A binder for this site has to satisfy two kinds of chemistry at once. The target, an HPr-rel-A system PqqD family protein from Actinomycetes, presents acidic side chains along a helix, close to a strand edge and a patch of nonpolar residues. Covering such a surface means displacing water from the nonpolar groups while finding partners for the charges and exposed backbone.

Target sequence: MTLRLHAEVCTADTDYGTVLLDQRTGAFWQLNPTAALAVRRLLDGDTAEQAATAMATAFDVGPDDALTDVLELVDQLRAAGLVSP

Starting nanobody sequence: EVQLVESGGGLVQPGGSLRLSCAASGFSFYRRWMYWVRQAPGKGLEWVSEIESYTGTTKYPQSVRGRFTISRDNAKNTLYLQMNSLRPEDTAVYYCAKEYPFFYNIDDPWSRLVRGQGTLVTVSS

Folding the sequences together gives this model.
């Protein structure tokens, strides 16, 4: 699936990690390092499997757990309205 | 999809006991810290217990310490809360919750948790 941020959501990199700003609500969403990596990869066109492989390599997470994490992350981003359909 | 389904709530007399269960699916249960939170009528959410993923270390607020015991069965993807010596002030909807480690709304500390639909516990004479 191709992941795209909602048109009113923008990213910022901070000393504490990546933040998503939802301009519709003014909400700030703090991403942890694993989520920041996965989101960057998915926005660059990776499949969930490719993003999970990158996560597993960078953070020493098992491959099945990494894929489960990526799918959970995408579902949560969608539920929070931060990505387009 | 993450699912947390609580059960075991009901009506109980003061001093009684109940055991709540939470069936979990859609995530790596064994890797997540798990929680029970509750909401009494007309009040906000209150943390009731937590259990760490690997160590199994548990923590409780003073209001329930010594009366409530959280436990988990990773083989069954199930979380439990044993509630003893129940009091009327324990009346609440009890929610199973898991940590959500990936992102959270900075202005909403409860956004760090994913909750189920809850099970009602009523402690009354």
């Amino acid at each position: 699936m191709t992941l795209r941020l909602h048109a009113e959501v923008c990213t910022a990199d901070t000393d504490y990690g990546t933040v998503l700003l939802d301009q519709r609500t003014g909400a700030f969403w703090q991403l942890n390092p694993t989520a920041a990596l996965a989101v960057r990869r998915l926005l660059d066109g990776d499949t969930a499997e490719q993003a999970a492989t990158a996560m597993a390599t960078a953070f020493d997470v098992g491959p099945d757990d990494a894929l489960t994490d990526v799918l959970e992350l995408v579902d949560q981003l969608r539920a929070a309205g931060l990505v387009s359909p | 999809e993450v699912q947390l389904v609580e059960s075991g709530g009901g009506l109980v007399q003061p001093g009684g006991s109940l055991r709540l269960s939470c069936a979990a699916s859609g995530f790596s249960f064994y890797r997540r810290w798990m929680y029970w939170v509750r909401q009494a009528p007309g009040k906000g959410l209150e943390w009731v217990s937590e259990i760490e993923s690997y160590t199994g270390t548990t923590k409780y607020p003073q209001s329930v310490r010594g009366r409530f015991t959280i436990s988990r069965d990773n083989a069954k993807n199930t979380l439990y809360l044993q509630m003893n010596s129940l009091r009327p002030e324990d009346t609440a909807v009890y929610y199973c919750a898991k940590e959500y480690p990936f992102f959270y709304n900075i202005d909403d500390p409860w956004s760090r948790l994913v909750r189920g639909q809850g099970t009602l516990v009523t402690v009354s004479s």

All structures and binding outcomes here are computed predictions, with no affinity measurements behind them. Residues are numbered sequentially along each chain, rather than by an antibody scheme. Each round is compared with the parent sequence, the best design up to that point.

## Round 1: Positions 106 and 113

The nanobody receives two changes in its CDR3 loop, I to P at position 106 and L to I at position 113. I106 lies against target F28 and Q30 and shares a backbone hydrogen bond with F28, while L113 has no lasting target contact.

The pair is predicted to be advantageous and is carried forward. P106 still rests on F28, but the Q30 contact is gone, as is the hydrogen bond. The contacts do not explain the gain. Proline may stiffen the loop in a useful shape, although neither change is tested alone.

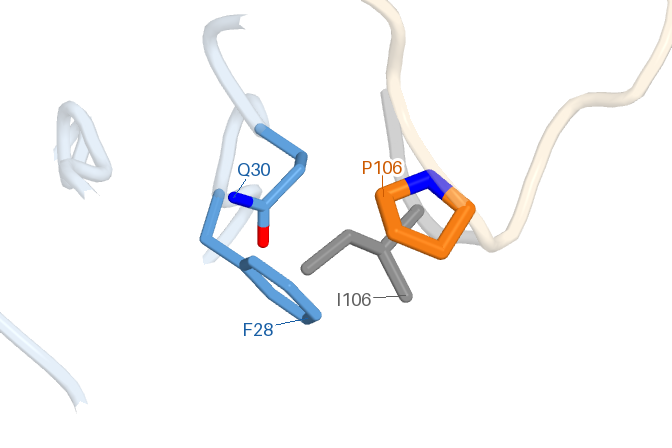
I to P at position 106 beside target F28 and Q30, with the old side chain gray, the new one orange and target residues blue. Dashes in these pictures mark polar contacts in a single prediction; the text goes by what most predictions agree on, which may be fewer bonds.

## Round 2: Position 103

Next comes F to Y at position 103 in CDR3. The parent's ring sits in a largely nonpolar pocket formed by target W29, L31, L73, Q76, L77, A80 and L82.

This change is predicted to be severely damaging, and the variant cannot be placed reliably on the target. Tyrosine adds only a hydroxyl, so the pocket probably lacks either room or a hydrogen-bond partner for it.

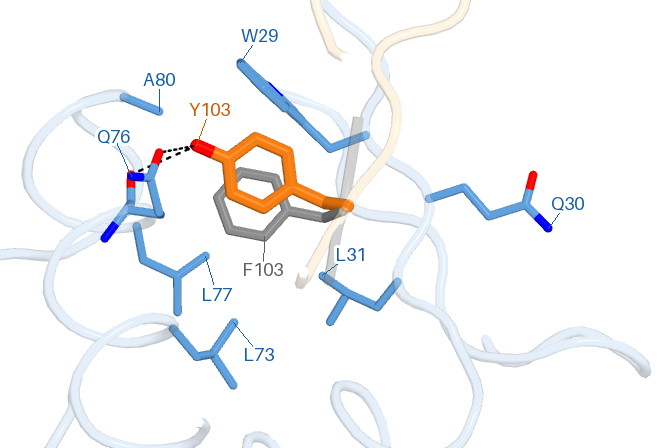
F to Y at position 103 among target residues including W29, L31, L73 and L77.

## Round 3: Position 54

In CDR2, Y to G at position 54 removes an aromatic side chain that has no regular partner on the target.

The loss is predicted to be tolerated, with essentially no effect, and the parent sequence is kept. Glycine also stays clear of the target, suggesting that this position contributes little to recognition.

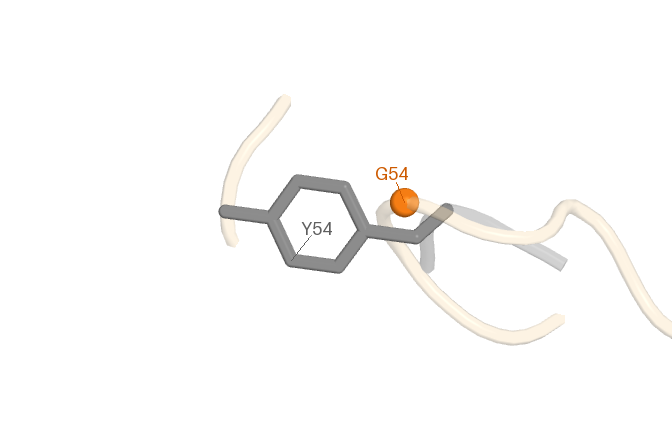
Y to G at position 54, with no target residue near enough to show.

## Round 4: Positions 27 and 103

This round combines F to Y at position 27, in CDR1, with F to Q at position 103. F27 grazes target T68 and E72, while F103 fills the pocket.

Together they are predicted to be highly damaging, and no dependable binding arrangement emerges. Placing a polar amide among leucines is a plausible cause, but a contribution from position 27 cannot be excluded.

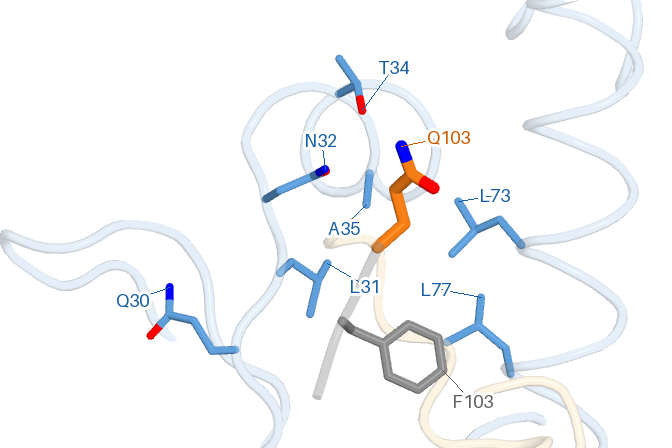
F to Q at position 103, overlaid on the parent's pose, near target L31, N32, L73 and L77.

## Round 5: Positions 100 and 102

The changes are Y to N at position 100 and F to N at position 102, both in CDR3. Y100 leans on target E72 and Q76. F102 covers target D69, E72 and L73, and its backbone hydrogen-bonds to that of target N32.

The combination is predicted to be tolerated, about level with the parent sequence, and is not adopted. N100 hydrogen-bonds to Q76, while N102 keeps the backbone bond and adds packing and further hydrogen bonding with target N32. Elsewhere, binder P106 reaches target Q30, and binder R32 loses its salt bridge to E72. Gains and losses may be cancelling.

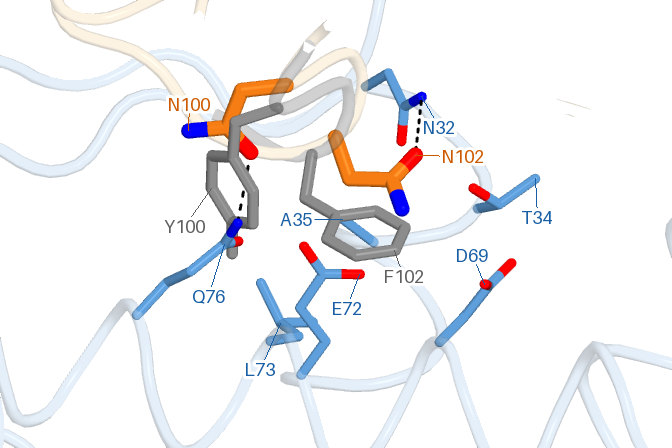
Y to N at position 100 and F to N at position 102, facing target N32, D69, E72, L73 and Q76.

## Round 6: Position 33

W to T at position 33 shrinks a CDR1 residue that makes no persistent contact with the target.

Threonine is predicted to be tolerated but brings no clear benefit, so the parent sequence stands. It does not engage the target either, which probably accounts for the neutral result.

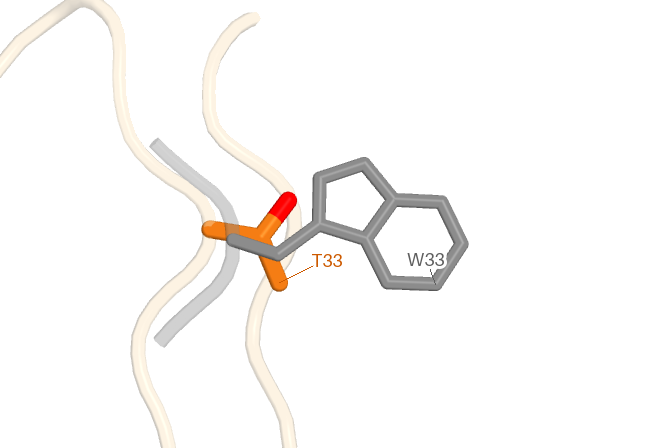
W to T at position 33, with no target residue close enough to draw.

## Round 7: Position 98

K to R at position 98 exchanges one positive side chain for another in CDR3. The lysine forms a salt bridge with target E72.

The exchange is predicted to be damaging. R98 still pairs with E72, but binder R32 no longer does. The bulkier guanidinium group may prevent the two from sharing that carboxylate, so conserving a charge need not conserve its network.

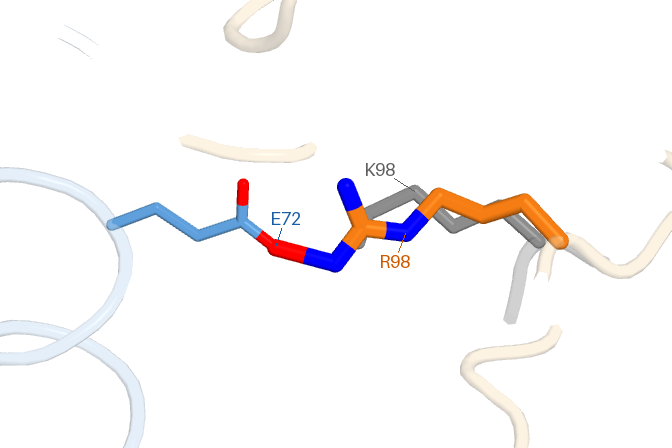
K to R at position 98 next to target E72.

## Round 8: Positions 32 and 103

Here R to N at position 32, in CDR1, accompanies F to L at position 103. R32 forms salt bridges with target D69 and E72, and F103 occupies the pocket.

The predicted effect is damaging. The new asparagine loses touch with the target. L103 meets W29, L31, Q76 and L77 and makes a backbone hydrogen bond to Q76, but falls short of L73, A80 and L82. Nearby, binder Y100 gains contact with target D75 and binder F102 bonds to Q76, while binder Y104 stops packing against target Q30. Lost charge pairing and an underfilled pocket could both contribute.

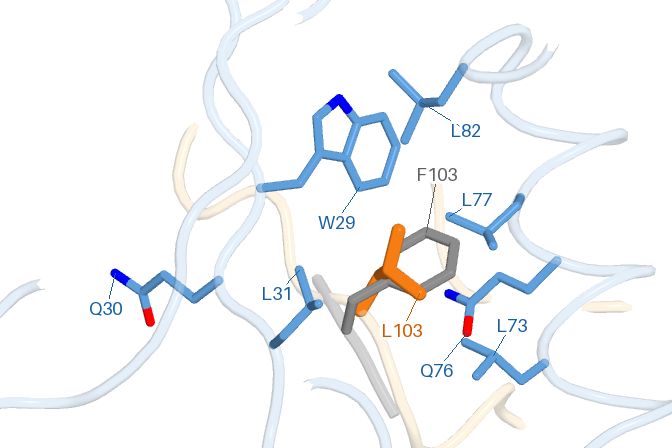
F to L at position 103, with target W29, L31, L73, Q76, L77 and L82.

## Round 9: Positions 102 and 103

F to N at position 102 is now paired with F to L at position 103. In the parent, the first ring lies over target D69, E72 and L73, and the second enters the pocket.

Replacing both is predicted to be severely damaging, leaving no trustworthy model of the complex. Each change appeared earlier in a variant that kept a defined interface, so losing the adjacent rings together may remove too much nonpolar packing.

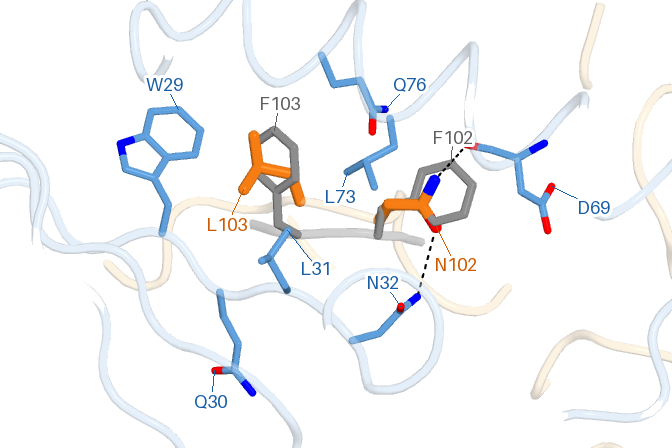
F to N at position 102 and F to L at position 103, near target W29, L31, N32, D69 and L73.

## Round 10: Positions 31 and 32

CDR1 receives R to N at position 31 and R to H at position 32. R31 lies against target D65 and pairs with D69, while R32 pairs with D69 and E72.

These changes are predicted to be very damaging, and the nanobody's placement becomes uncertain. Asparagine is neutral and histidine mostly so at neutral pH, which likely leaves the acidic helix short of positive partners.

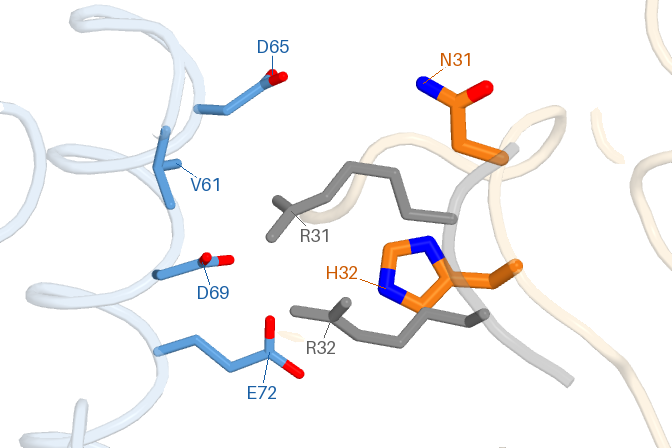
R to N at position 31 and R to H at position 32, opposite target V61, D65, D69 and E72.

## Round 11: Position 105

N to D at position 105 turns a CDR3 amide, resting on target W29, into a carboxylate of similar size.

Aspartate is predicted to be strongly damaging. It still rests on W29, so the contacts alone offer no explanation. A negative charge may be costly to shield from water beside that ring, or to bring toward an already acidic site.

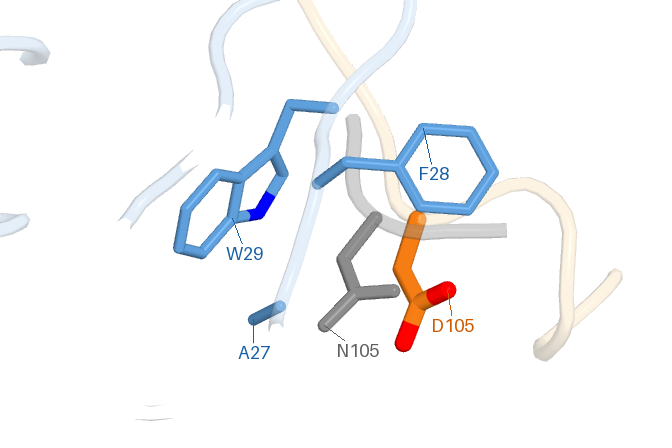
N to D at position 105 alongside target A27, F28 and W29.

## Round 12: Position 103

F to G at position 103 deletes the side chain that spans the pocket between target W29 and L77.

In the prediction this is severely damaging, and no convincing complex forms. Glycine presumably leaves the pocket empty and may also loosen the loop.

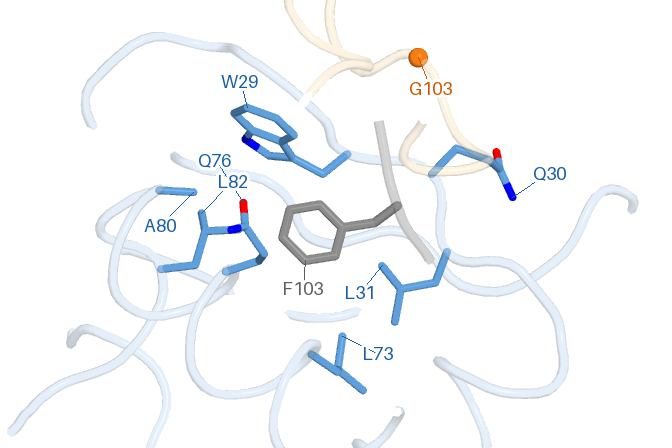
F to G at position 103, overlaid on the parent's pose, with target W29, L31, L73, A80 and L82.

## Round 13: Positions 31 and 103

R to F at position 31 is combined with F to W at position 103. The arginine contacts target D65 and D69, and the original phenylalanine sits in the pocket.

This pair is predicted to be highly damaging, with the binding geometry left unresolved. The missing charge, the larger ring or both could be responsible.

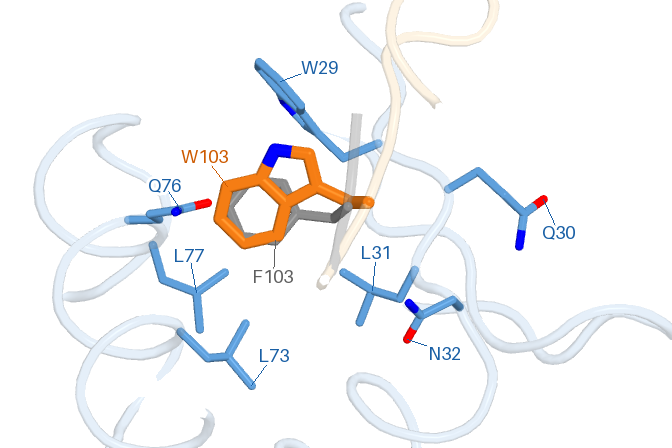
F to W at position 103 near target W29, L31, N32, L73 and L77.

## Round 14: Position 103

F to W at position 103 is now made alone, replacing the pocket's phenyl ring while binder R31 stays in place.

Tryptophan is predicted to be damaging, though less so than the preceding pair. It retains most pocket contacts and reaches target L20, but loses L73, suggesting that it fits only by sitting differently. The comparison also implies that replacing R31 adds to the damage in round 13.

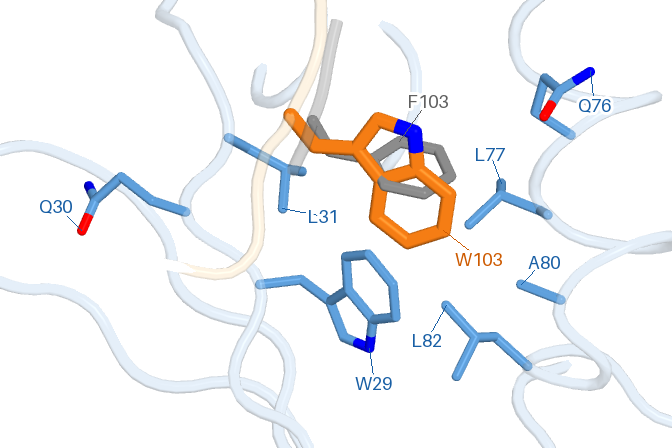
F to W at position 103 among target W29, L31, Q76, L77, A80 and L82.

## Round 15: Positions 104 and 106

The CDR3 changes are Y to T at position 104 and P to I at position 106. Y104 lies against target Q30, with a hydrogen bond joining their backbones, and P106 touches target F28.

The result is predicted to be severely damaging, and the variant has no well-defined position on the target. Pairing along the strand edge may be disturbed. Because the starting design accommodates I106, suspicion falls more on T104, although it is not tested alone.

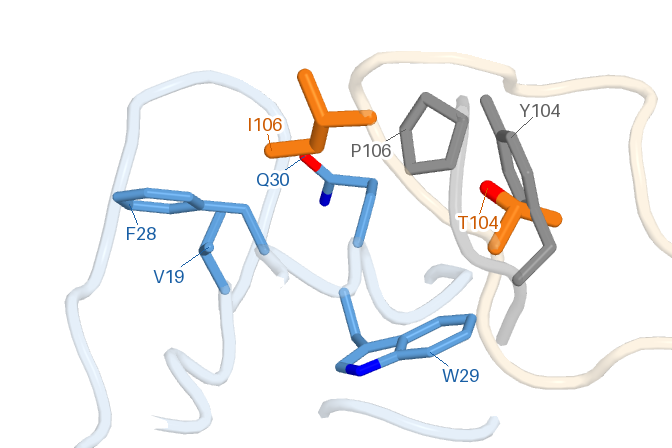
Y to T at position 104 and P to I at position 106, beside target V19, F28, W29 and Q30.

## Round 16: Position 100

Y to N at position 100 is made on its own, replacing the ring that leans on target E72 and Q76.

The change is predicted to be strongly advantageous and is kept. N100 only brushes Q76, but binder V2 gains packing and a backbone hydrogen bond with target D75, and binder F27 settles against E72. Removing the bulky ring may let the nanobody sit closer to the helix. Round 5 included this change without a net gain, which suggests that losing F102 offset the benefit.

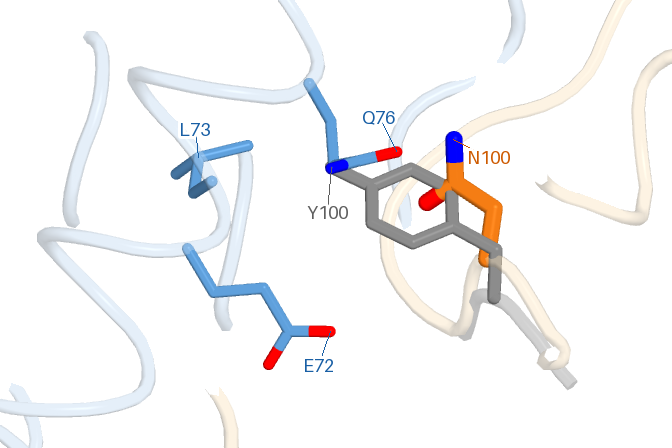
Y to N at position 100 near target E72, L73 and Q76.

## What the target favors

The best design overall carries P106, I113 and N100, and is predicted to bind much better than the starting nanobody, with a confidently modelled interface.

Final sequence: EVQLVESGGGLVQPGGSLRLSCAASGFSFYRRWMYWVRQAPGKGLEWVSEIESYTGTTKYPQSVRGRFTISRDNAKNTLYLQMNSLRPEDTAVYYCAKENPFFYNPDDPWSRIVRGQGTLVTVSS

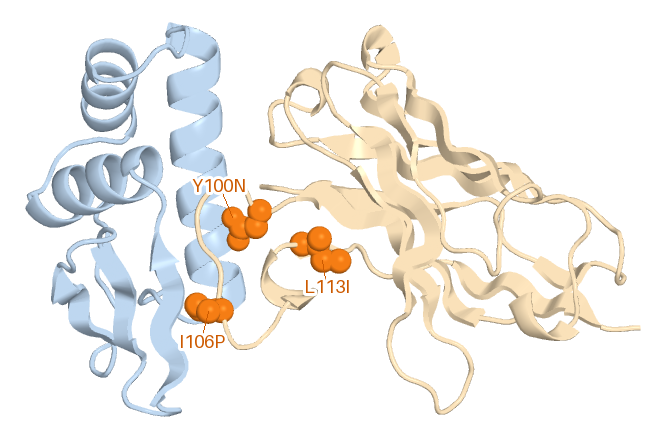
The final complex, with the target pale blue, the binder pale orange and side chains that differ from the start as orange spheres.

The predictions favor phenylalanine at binder position 103, filling the nonpolar pocket, with F102 beside it over the helix. Every variant with a smaller, larger or more polar residue at 103 fares worse. They also favor R31, R32 and K98 facing target D65, D69 and E72, with lysine preferred to arginine at 98.

Along the target's strand edge, the favored binder keeps the backbone hydrogen bonds of F102 and Y104, neutral asparagine at 105, and proline at 106, whose support comes jointly with I113. At position 100, compact asparagine is preferred to tyrosine, while positions 33 and 54 accept the smaller residues tried. For predicted binding, the changes to avoid are those that alter the fit at 103, strip positive charge from CDR1 or place a negative charge at 105.